The target is a P-II family nitrogen regulator from Planctomycetales.

Target sequence: MSDSSERFTLFVIILNQPDLLDDVLTGFLDIGVQGATVLESRGMGQIIRQEMPIFAGLAGMFGENTGSRMIFSVMPEGLAESVFKLVDEVAQQVNSPGAAVCFTLPVDQFRLPKR

Starting minibinder sequence: MTLEEVLRELYREAKEDPDGPAAQAAIELYEAYERSGGRLTPEEVLKNKFAANREAREARGGDSPLSPEEKSLYAAAKEALRRLAAQ

This is the structural model for those sequences.
Amino acid sequence: MSDSSERFTLFVIILNQPDLLDDVLTGFLDIGVQGATVLESRGMGQIIRQEMPIFAGLAGMFGENTGSRMIFSVMPEGLAESVFKLVDEVAQQVNSPGAAVCFTLPVDQFRLPKR
Amino acid sequence: MTLEEVLRELYREAKEDPDGPAAQAAIELYEAYERSGGRLTPEEVLKNKFAANREAREARGGDSPLSPEEKSLYAAAKEALRRLAAQ
Repeated sequence: MSDSSERFTLFVIILNQPDLLDDVLTGFLDIGVQGATVLESRGMGQIIRQEMPIFAGLAGMFGENTGSRMIFSVMPEGLAESVFKLVDEVAQQVNSPGAAVCFTLPVDQFRLPKR
Repeated sequence: MTLEEVLRELYREAKEDPDGPAAQAAIELYEAYERSGGRLTPEEVLKNKFAANREAREARGGDSPLSPEEKSLYAAAKEALRRLAAQ
């Protein structure tokens, strides 16, 4: 029996505490994750504050959070557990439930463009 | 600010304060980058150092406490990434 295909997963992390980004990316280096794409994002709470100024006076209740970050990384499936543990450890630093949410999606095919 | 510029800053700071937690790795990273003579990007140098540390951990069974070199690398990398993320 020949099983030569390496399986990949798309690991998605939503960081609601953007200050944690450096910890996550440092951990990616330590685990050996090859790369990641990071996007600035806005959660529903941030959109409400920006689009409905009547709630602007409540900004202090939400702190200085300037938004969220979404991190996308295609990685070998075997790394996913290490990354889940990393996110758990990083999120514990802030004692805030929901500081980070993550999940994986199966990747049917992963190919890098030819040069 | 680029990763090259951040690593250069950390190198300069480490030369003036060699007892800092990131200092040893900051010196090693920038010197490796310069030794490469343009063959490696700063990103590649950083990734290569983490890979070398992983190999060293695996060679000793993975159960040992982190070495001073490993701790310094983590500290330097975290500070570099923090500066890159700052607005």

The structures and binding effects described here may be plausible, but all are computed rather than measured.

For the first candidate, carrying Val6Ile+Tyr74Arg, association with the target is predicted to be favored over that of the starting binder. On binder helix 4, Tyr74 rests against target Thr26; arginine keeps that contact and adds a salt bridge to target Asp30. Position 6, in helix 1, has no lasting target contact before or after, so the new charge pair is the likelier explanation, though it is not tested alone. This candidate becomes the parent sequence, the base for further mutations.

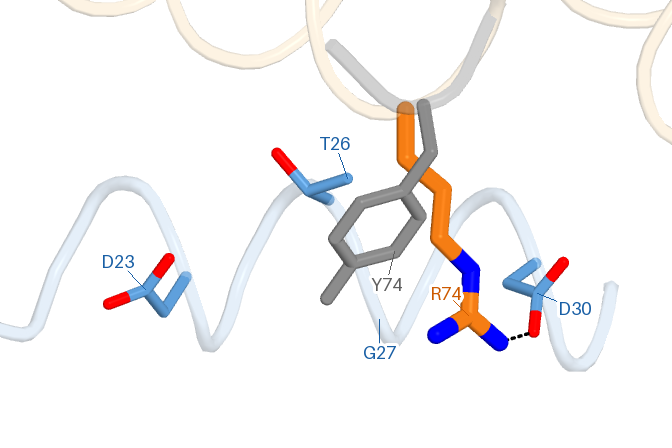
Tyr74Arg beside target Asp23, Thr26, Gly27 and Asp30, with the old side chain in gray, the new one in orange and target residues in blue. Only one of the repeated predictions is pictured each time, with dashes for its possible hydrogen bonds; a bond that most other predictions lack is treated as absent in the text.

The Arg54Tyr+Arg82Asn candidate, modelled with the target, seems a far weaker binder than the parent sequence. Arg54, on binder helix 3, hydrogen-bonds to the backbone of target Leu29 and Asp30 and lies against Ile31, whereas binder Arg82 only grazes target Asp22. The candidate cannot be placed reliably, so its contacts are unknown, but tyrosine probably cannot reproduce arginine's hydrogen bonds.

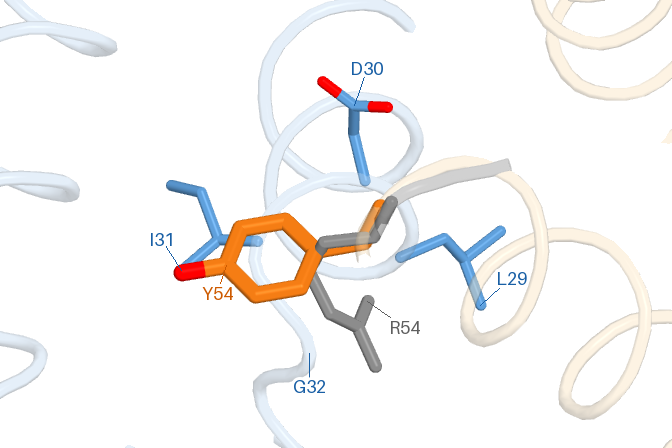
Arg54Tyr, laid onto the parent's pose, near target Leu29, Asp30, Ile31 and Gly32.

After Phe50Val+Arg74Asn, the interface is expected to be much less stable than the parent's. Phe50, on binder helix 3, covers target Leu29 and Asp30, while binder Arg74 reaches Thr26 and Asp30. No dependable binding geometry emerges. Both replacements are shorter and may leave this stretch of target helix uncovered.

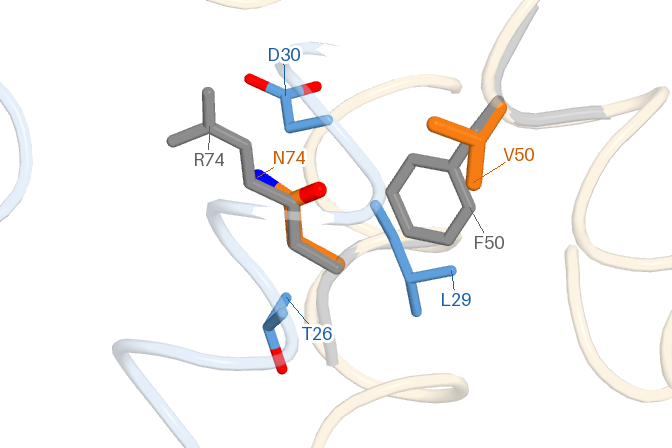
Phe50Val+Arg74Asn, superposed on the parent complex, with target Thr26, Leu29 and Asp30.

With Thr2Ser+Lys47Phe, predicted binding is weakened relative to the parent sequence. Lys47, on binder helix 3, touches target Leu29 and hydrogen-bonds to the backbone of Gln34 in a target loop. Phenylalanine keeps the Leu29 contact, but its ring has no hydrogen-bond donor, which may explain the decline. Binder loop position 2 has no steady target contact with either side chain.

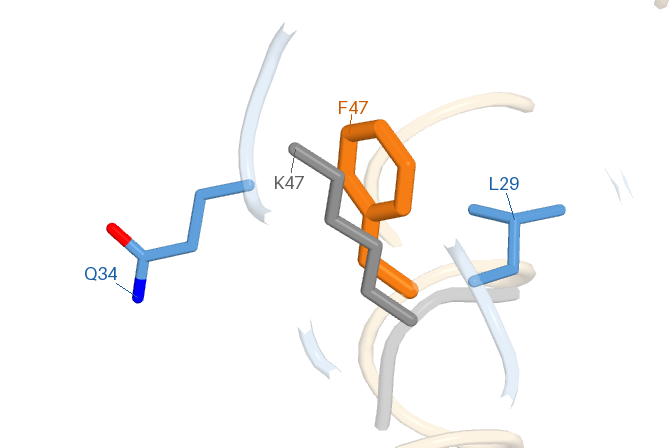
Lys47Phe next to target Leu29 and Gln34.

For the binder carrying Arg54Tyr+Arg74Ile, computed association is strongly disfavored relative to the parent sequence. The mutations remove both the arginine that bonds to the target backbone at Leu29 and Asp30 and the one that pairs with Asp30's charge. Losing these polar contacts is a reasonable explanation, although the candidate's placement is too uncertain to confirm it.

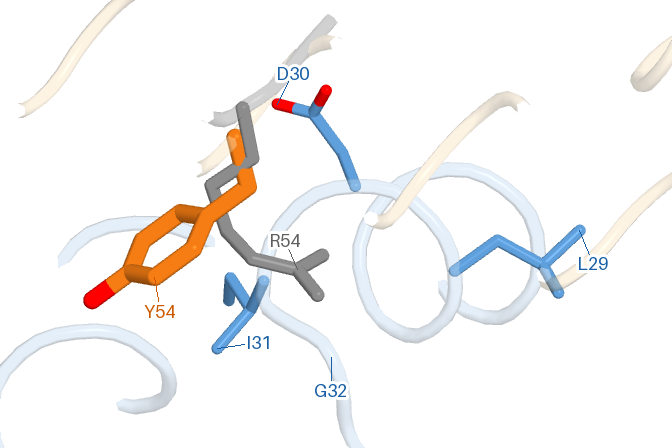
Arg54Tyr in the parent's pose, facing target Leu29, Asp30, Ile31 and Gly32.

Modelled in the complex, Phe50Tyr+Arg74His appears to bind much more weakly than the parent sequence. Binder Tyr50 still lies against target Leu29 and Asp30, and binder His74 against Thr26, but the salt bridge from position 74 is gone. The binder also shifts, and its Arg54 loses the hydrogen bond to the Asp30 backbone. The added hydroxyl, the shorter and mostly neutral histidine, or both could be responsible.

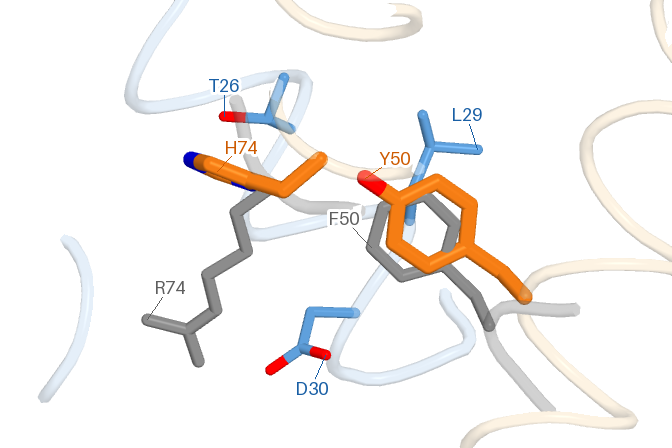
Phe50Tyr+Arg74His with target Thr26, Leu29 and Asp30.

The modelled interface after Arg57Trp+Lys78Arg is far less stable than the parent's. In the parent, Arg57 on helix 3 just brushes target Asp30, and Lys78 on helix 4 forms a salt bridge with target Asp23. The candidate has no trustworthy placement. Since position 78 keeps its charge and position 57 makes little contact, the parent's contacts do not readily explain so large a drop.

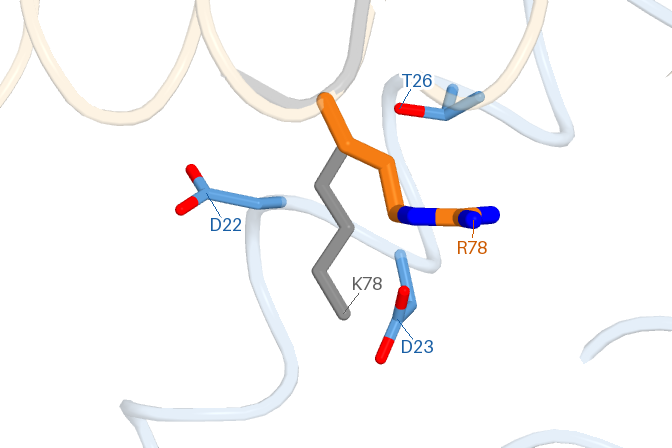
Lys78Arg, overlaid on the parent complex, near target Asp22, Asp23 and Thr26.

With Ala22Ser+Arg74Met, predicted binding improves on the parent sequence. Binder Met74 gives up the salt bridge but lies against both target Thr26 and Asp30. Meanwhile, binder Arg57 gains a hydrogen bond to the Asp30 backbone as Arg54 loses its own. Binder position 22, in helix 2, makes no steady target contact either way. A flexible, nonpolar side chain at 74 may therefore serve better than a charge pair. Both mutations enter the parent sequence.

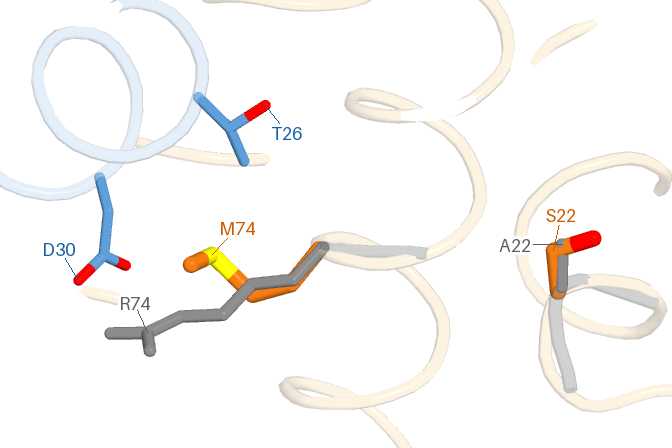
Ala22Ser+Arg74Met, drawn with target Thr26 and Asp30.

For the candidate carrying Lys47Gln+Met74Arg, association is predicted to be heavily disfavored relative to this new parent. Binder Gln47 preserves lysine's hydrogen bond to the target Gln34 backbone. Arg74 restores the salt bridge to target Asp30, but binder Arg57 loses its bond to that residue's backbone. The arginines may compete around Asp30, though a cost from Gln47 cannot be excluded.

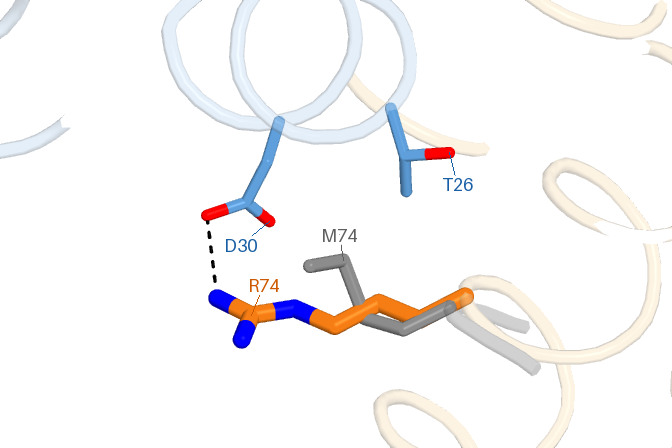
Met74Arg beside target Thr26 and Asp30.

The Arg54Gln+Leu81Gln candidate is modelled as a much weaker binder than the parent sequence. The parent's Arg54 bonds to the target Leu29 backbone and runs along Asp30, Ile31 and Gly32, while its Leu81, on helix 4, sits against target Leu25 and Thr26. No reliable complex is obtained. Glutamine may be too short for the first role and too polar for the second.

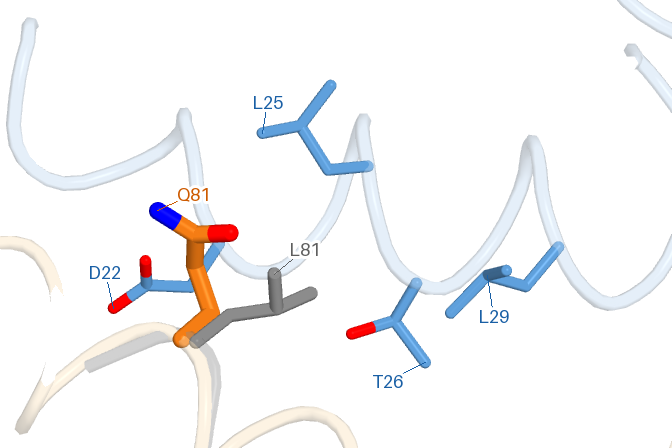
Leu81Gln, placed in the parent's pose, among target Asp22, Leu25, Thr26 and Leu29.

After Arg54Leu+Arg57Asn, the predicted interface is far less stable than the parent's. Binder Arg57 holds target Asp30 through a salt bridge and a backbone hydrogen bond, beside Arg54's bond to target Leu29. The candidate's position is unresolved, but leucine's side chain cannot hydrogen-bond and asparagine is short and neutral, so the grip on the end of the target helix is probably lost.

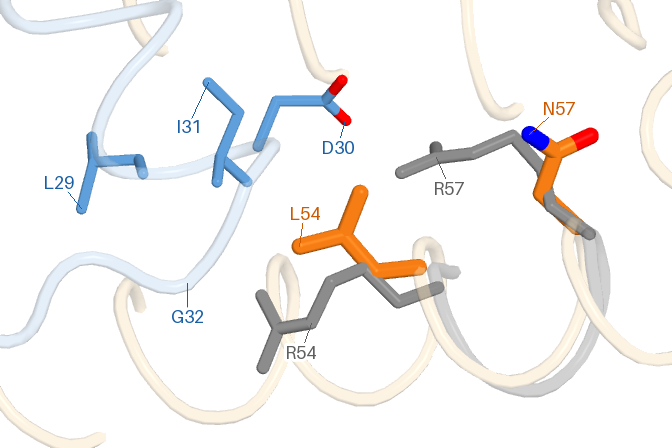
Arg54Leu+Arg57Asn, mapped onto the parent complex, with target Leu29, Asp30, Ile31 and Gly32.

With Phe50Arg+Lys78Ala, computed binding falls sharply relative to the parent sequence. One mutation puts a charge where the binder's ring meets target Leu29 and Asp30; the other removes the salt bridge to target Asp23. Either could be costly, and there is no dependable structure to distinguish them.

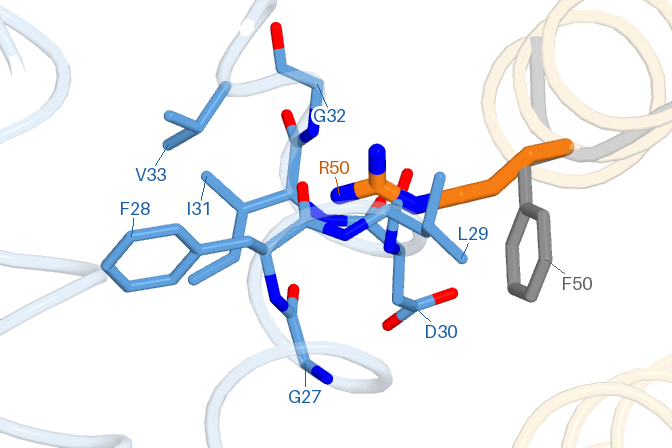
Phe50Arg, laid onto the parent's pose, beside target residues Gly27 through Val33.

For the binder carrying Phe50Tyr+Leu81Ala, predicted association is much less favorable than the parent's. Alanine is probably too small to replace leucine against target Leu25 and Thr26, while tyrosine brings a polar hydroxyl to the ring that meets target Leu29. Both could erode nonpolar packing, though the binding geometry remains uncertain.

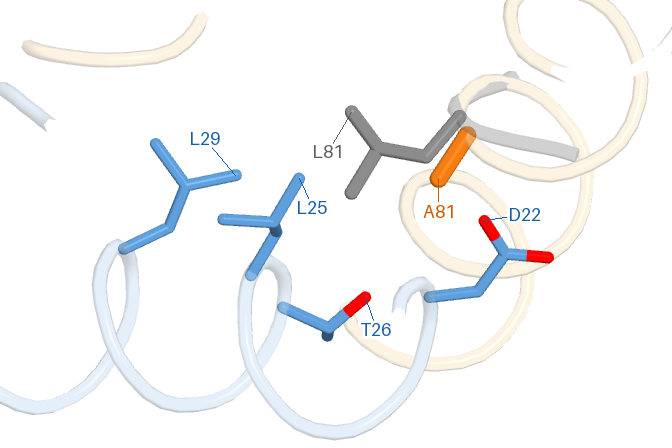
Leu81Ala, superposed on the parent complex, with target Asp22, Leu25, Thr26 and Leu29.

The Met74Leu+Arg82Val candidate, modelled with the target, seems far weaker than the parent sequence, and it finds no convincing placement. Branched leucine may not follow target Thr26 and Asp30 as methionine does. Binder Arg82 hardly reaches target Asp22, but valine removes a positive charge near an acidic patch and is less suited to a helix, so it may also contribute.

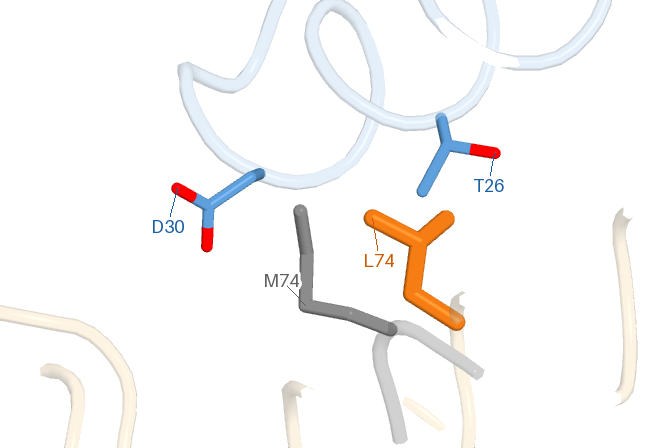
Met74Leu in the parent's pose, next to target Thr26 and Asp30.

The interface after Phe50Val+Arg54Phe is expected to be much less stable than the parent's. Valine shrinks the side chain covering target Leu29 and Asp30, and phenylalanine cannot supply arginine's hydrogen bond to the Leu29 backbone. New contacts cannot be assigned with confidence, but a ring at binder position 54 apparently does not make up for these losses.

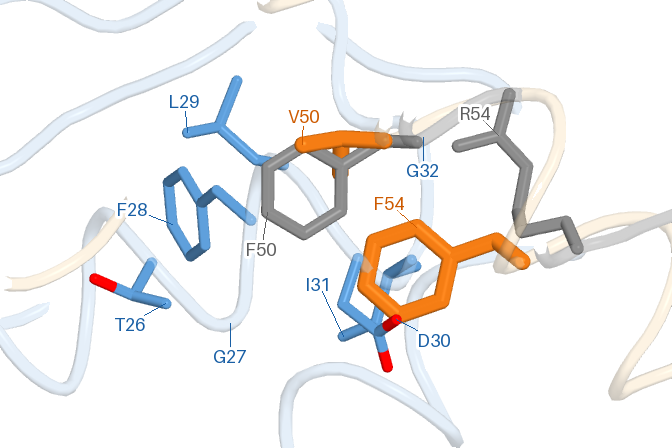
Phe50Val+Arg54Phe, overlaid on the parent complex, along target residues Thr26 through Gly32.

With Lys47Gln+Ala85Leu, predicted binding improves relative to the parent sequence. On binder helix 4, Ala85 scarcely reaches target Asp22, whereas leucine settles against both Leu21 and Asp22. Binder Gln47 here lacks the hydrogen bond to the target Gln34 backbone and only skims Leu29 and Gln34. The added nonpolar contact is the likelier source of the gain, although neither mutation is tested alone. Both are kept.

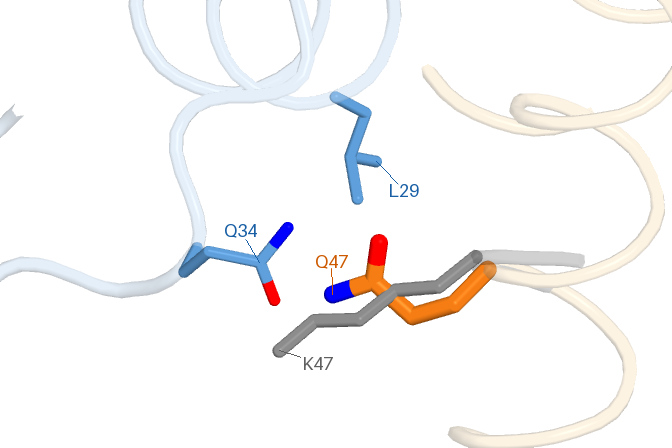
Lys47Gln near target Leu29 and Gln34.

This last candidate is the best overall. It differs from the start by Val6Ile+Ala22Ser+Lys47Gln+Tyr74Met+Ala85Leu and is predicted to bind far better, through a confidently modelled interface.

Final sequence: MTLEEILRELYREAKEDPDGPSAQAAIELYEAYERSGGRLTPEEVLQNKFAANREAREARGGDSPLSPEEKSLMAAAKEALRRLLAQ

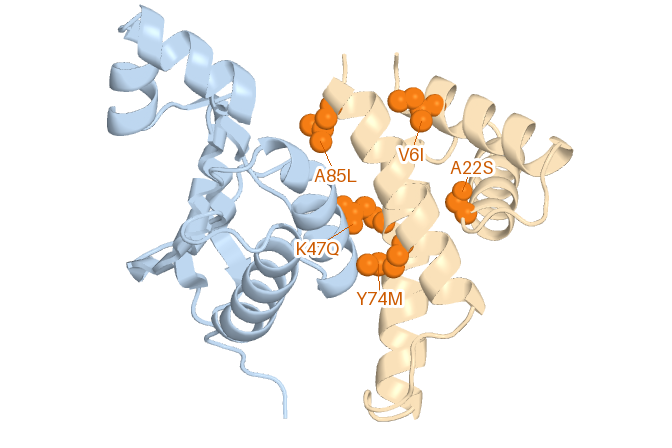
The whole final complex, with the target in pale blue, the binder in pale orange and side chains that differ from the start as orange spheres.

The predictions favor a binder whose helices 3 and 4 cover the target from Leu21 to Gly32. Packing comes from binder Leu46 on target Leu29, the Phe50 ring on Leu29 and Asp30, flexible Met74 on Thr26 and Asp30, Leu81 on Asp22, Leu25 and Thr26, and Leu85 on Leu21 and Asp22. Long, positive side chains supply the polar contacts: binder Arg54 to the target Leu29 backbone, Arg57 to both the charge and backbone of Asp30, and Lys78 to Asp23. Binder position 47 accommodates lysine or, alongside Leu85, glutamine.

Because the mutations come in pairs, individual preferences are inferences. With that limit, the predictions argue against replacing the binder's Arg54, Arg57 or Lys78, making Phe50 or Leu81 smaller or more polar, and putting phenylalanine at 47. They also favor methionine over arginine at 74, even though arginine offers an extra salt bridge.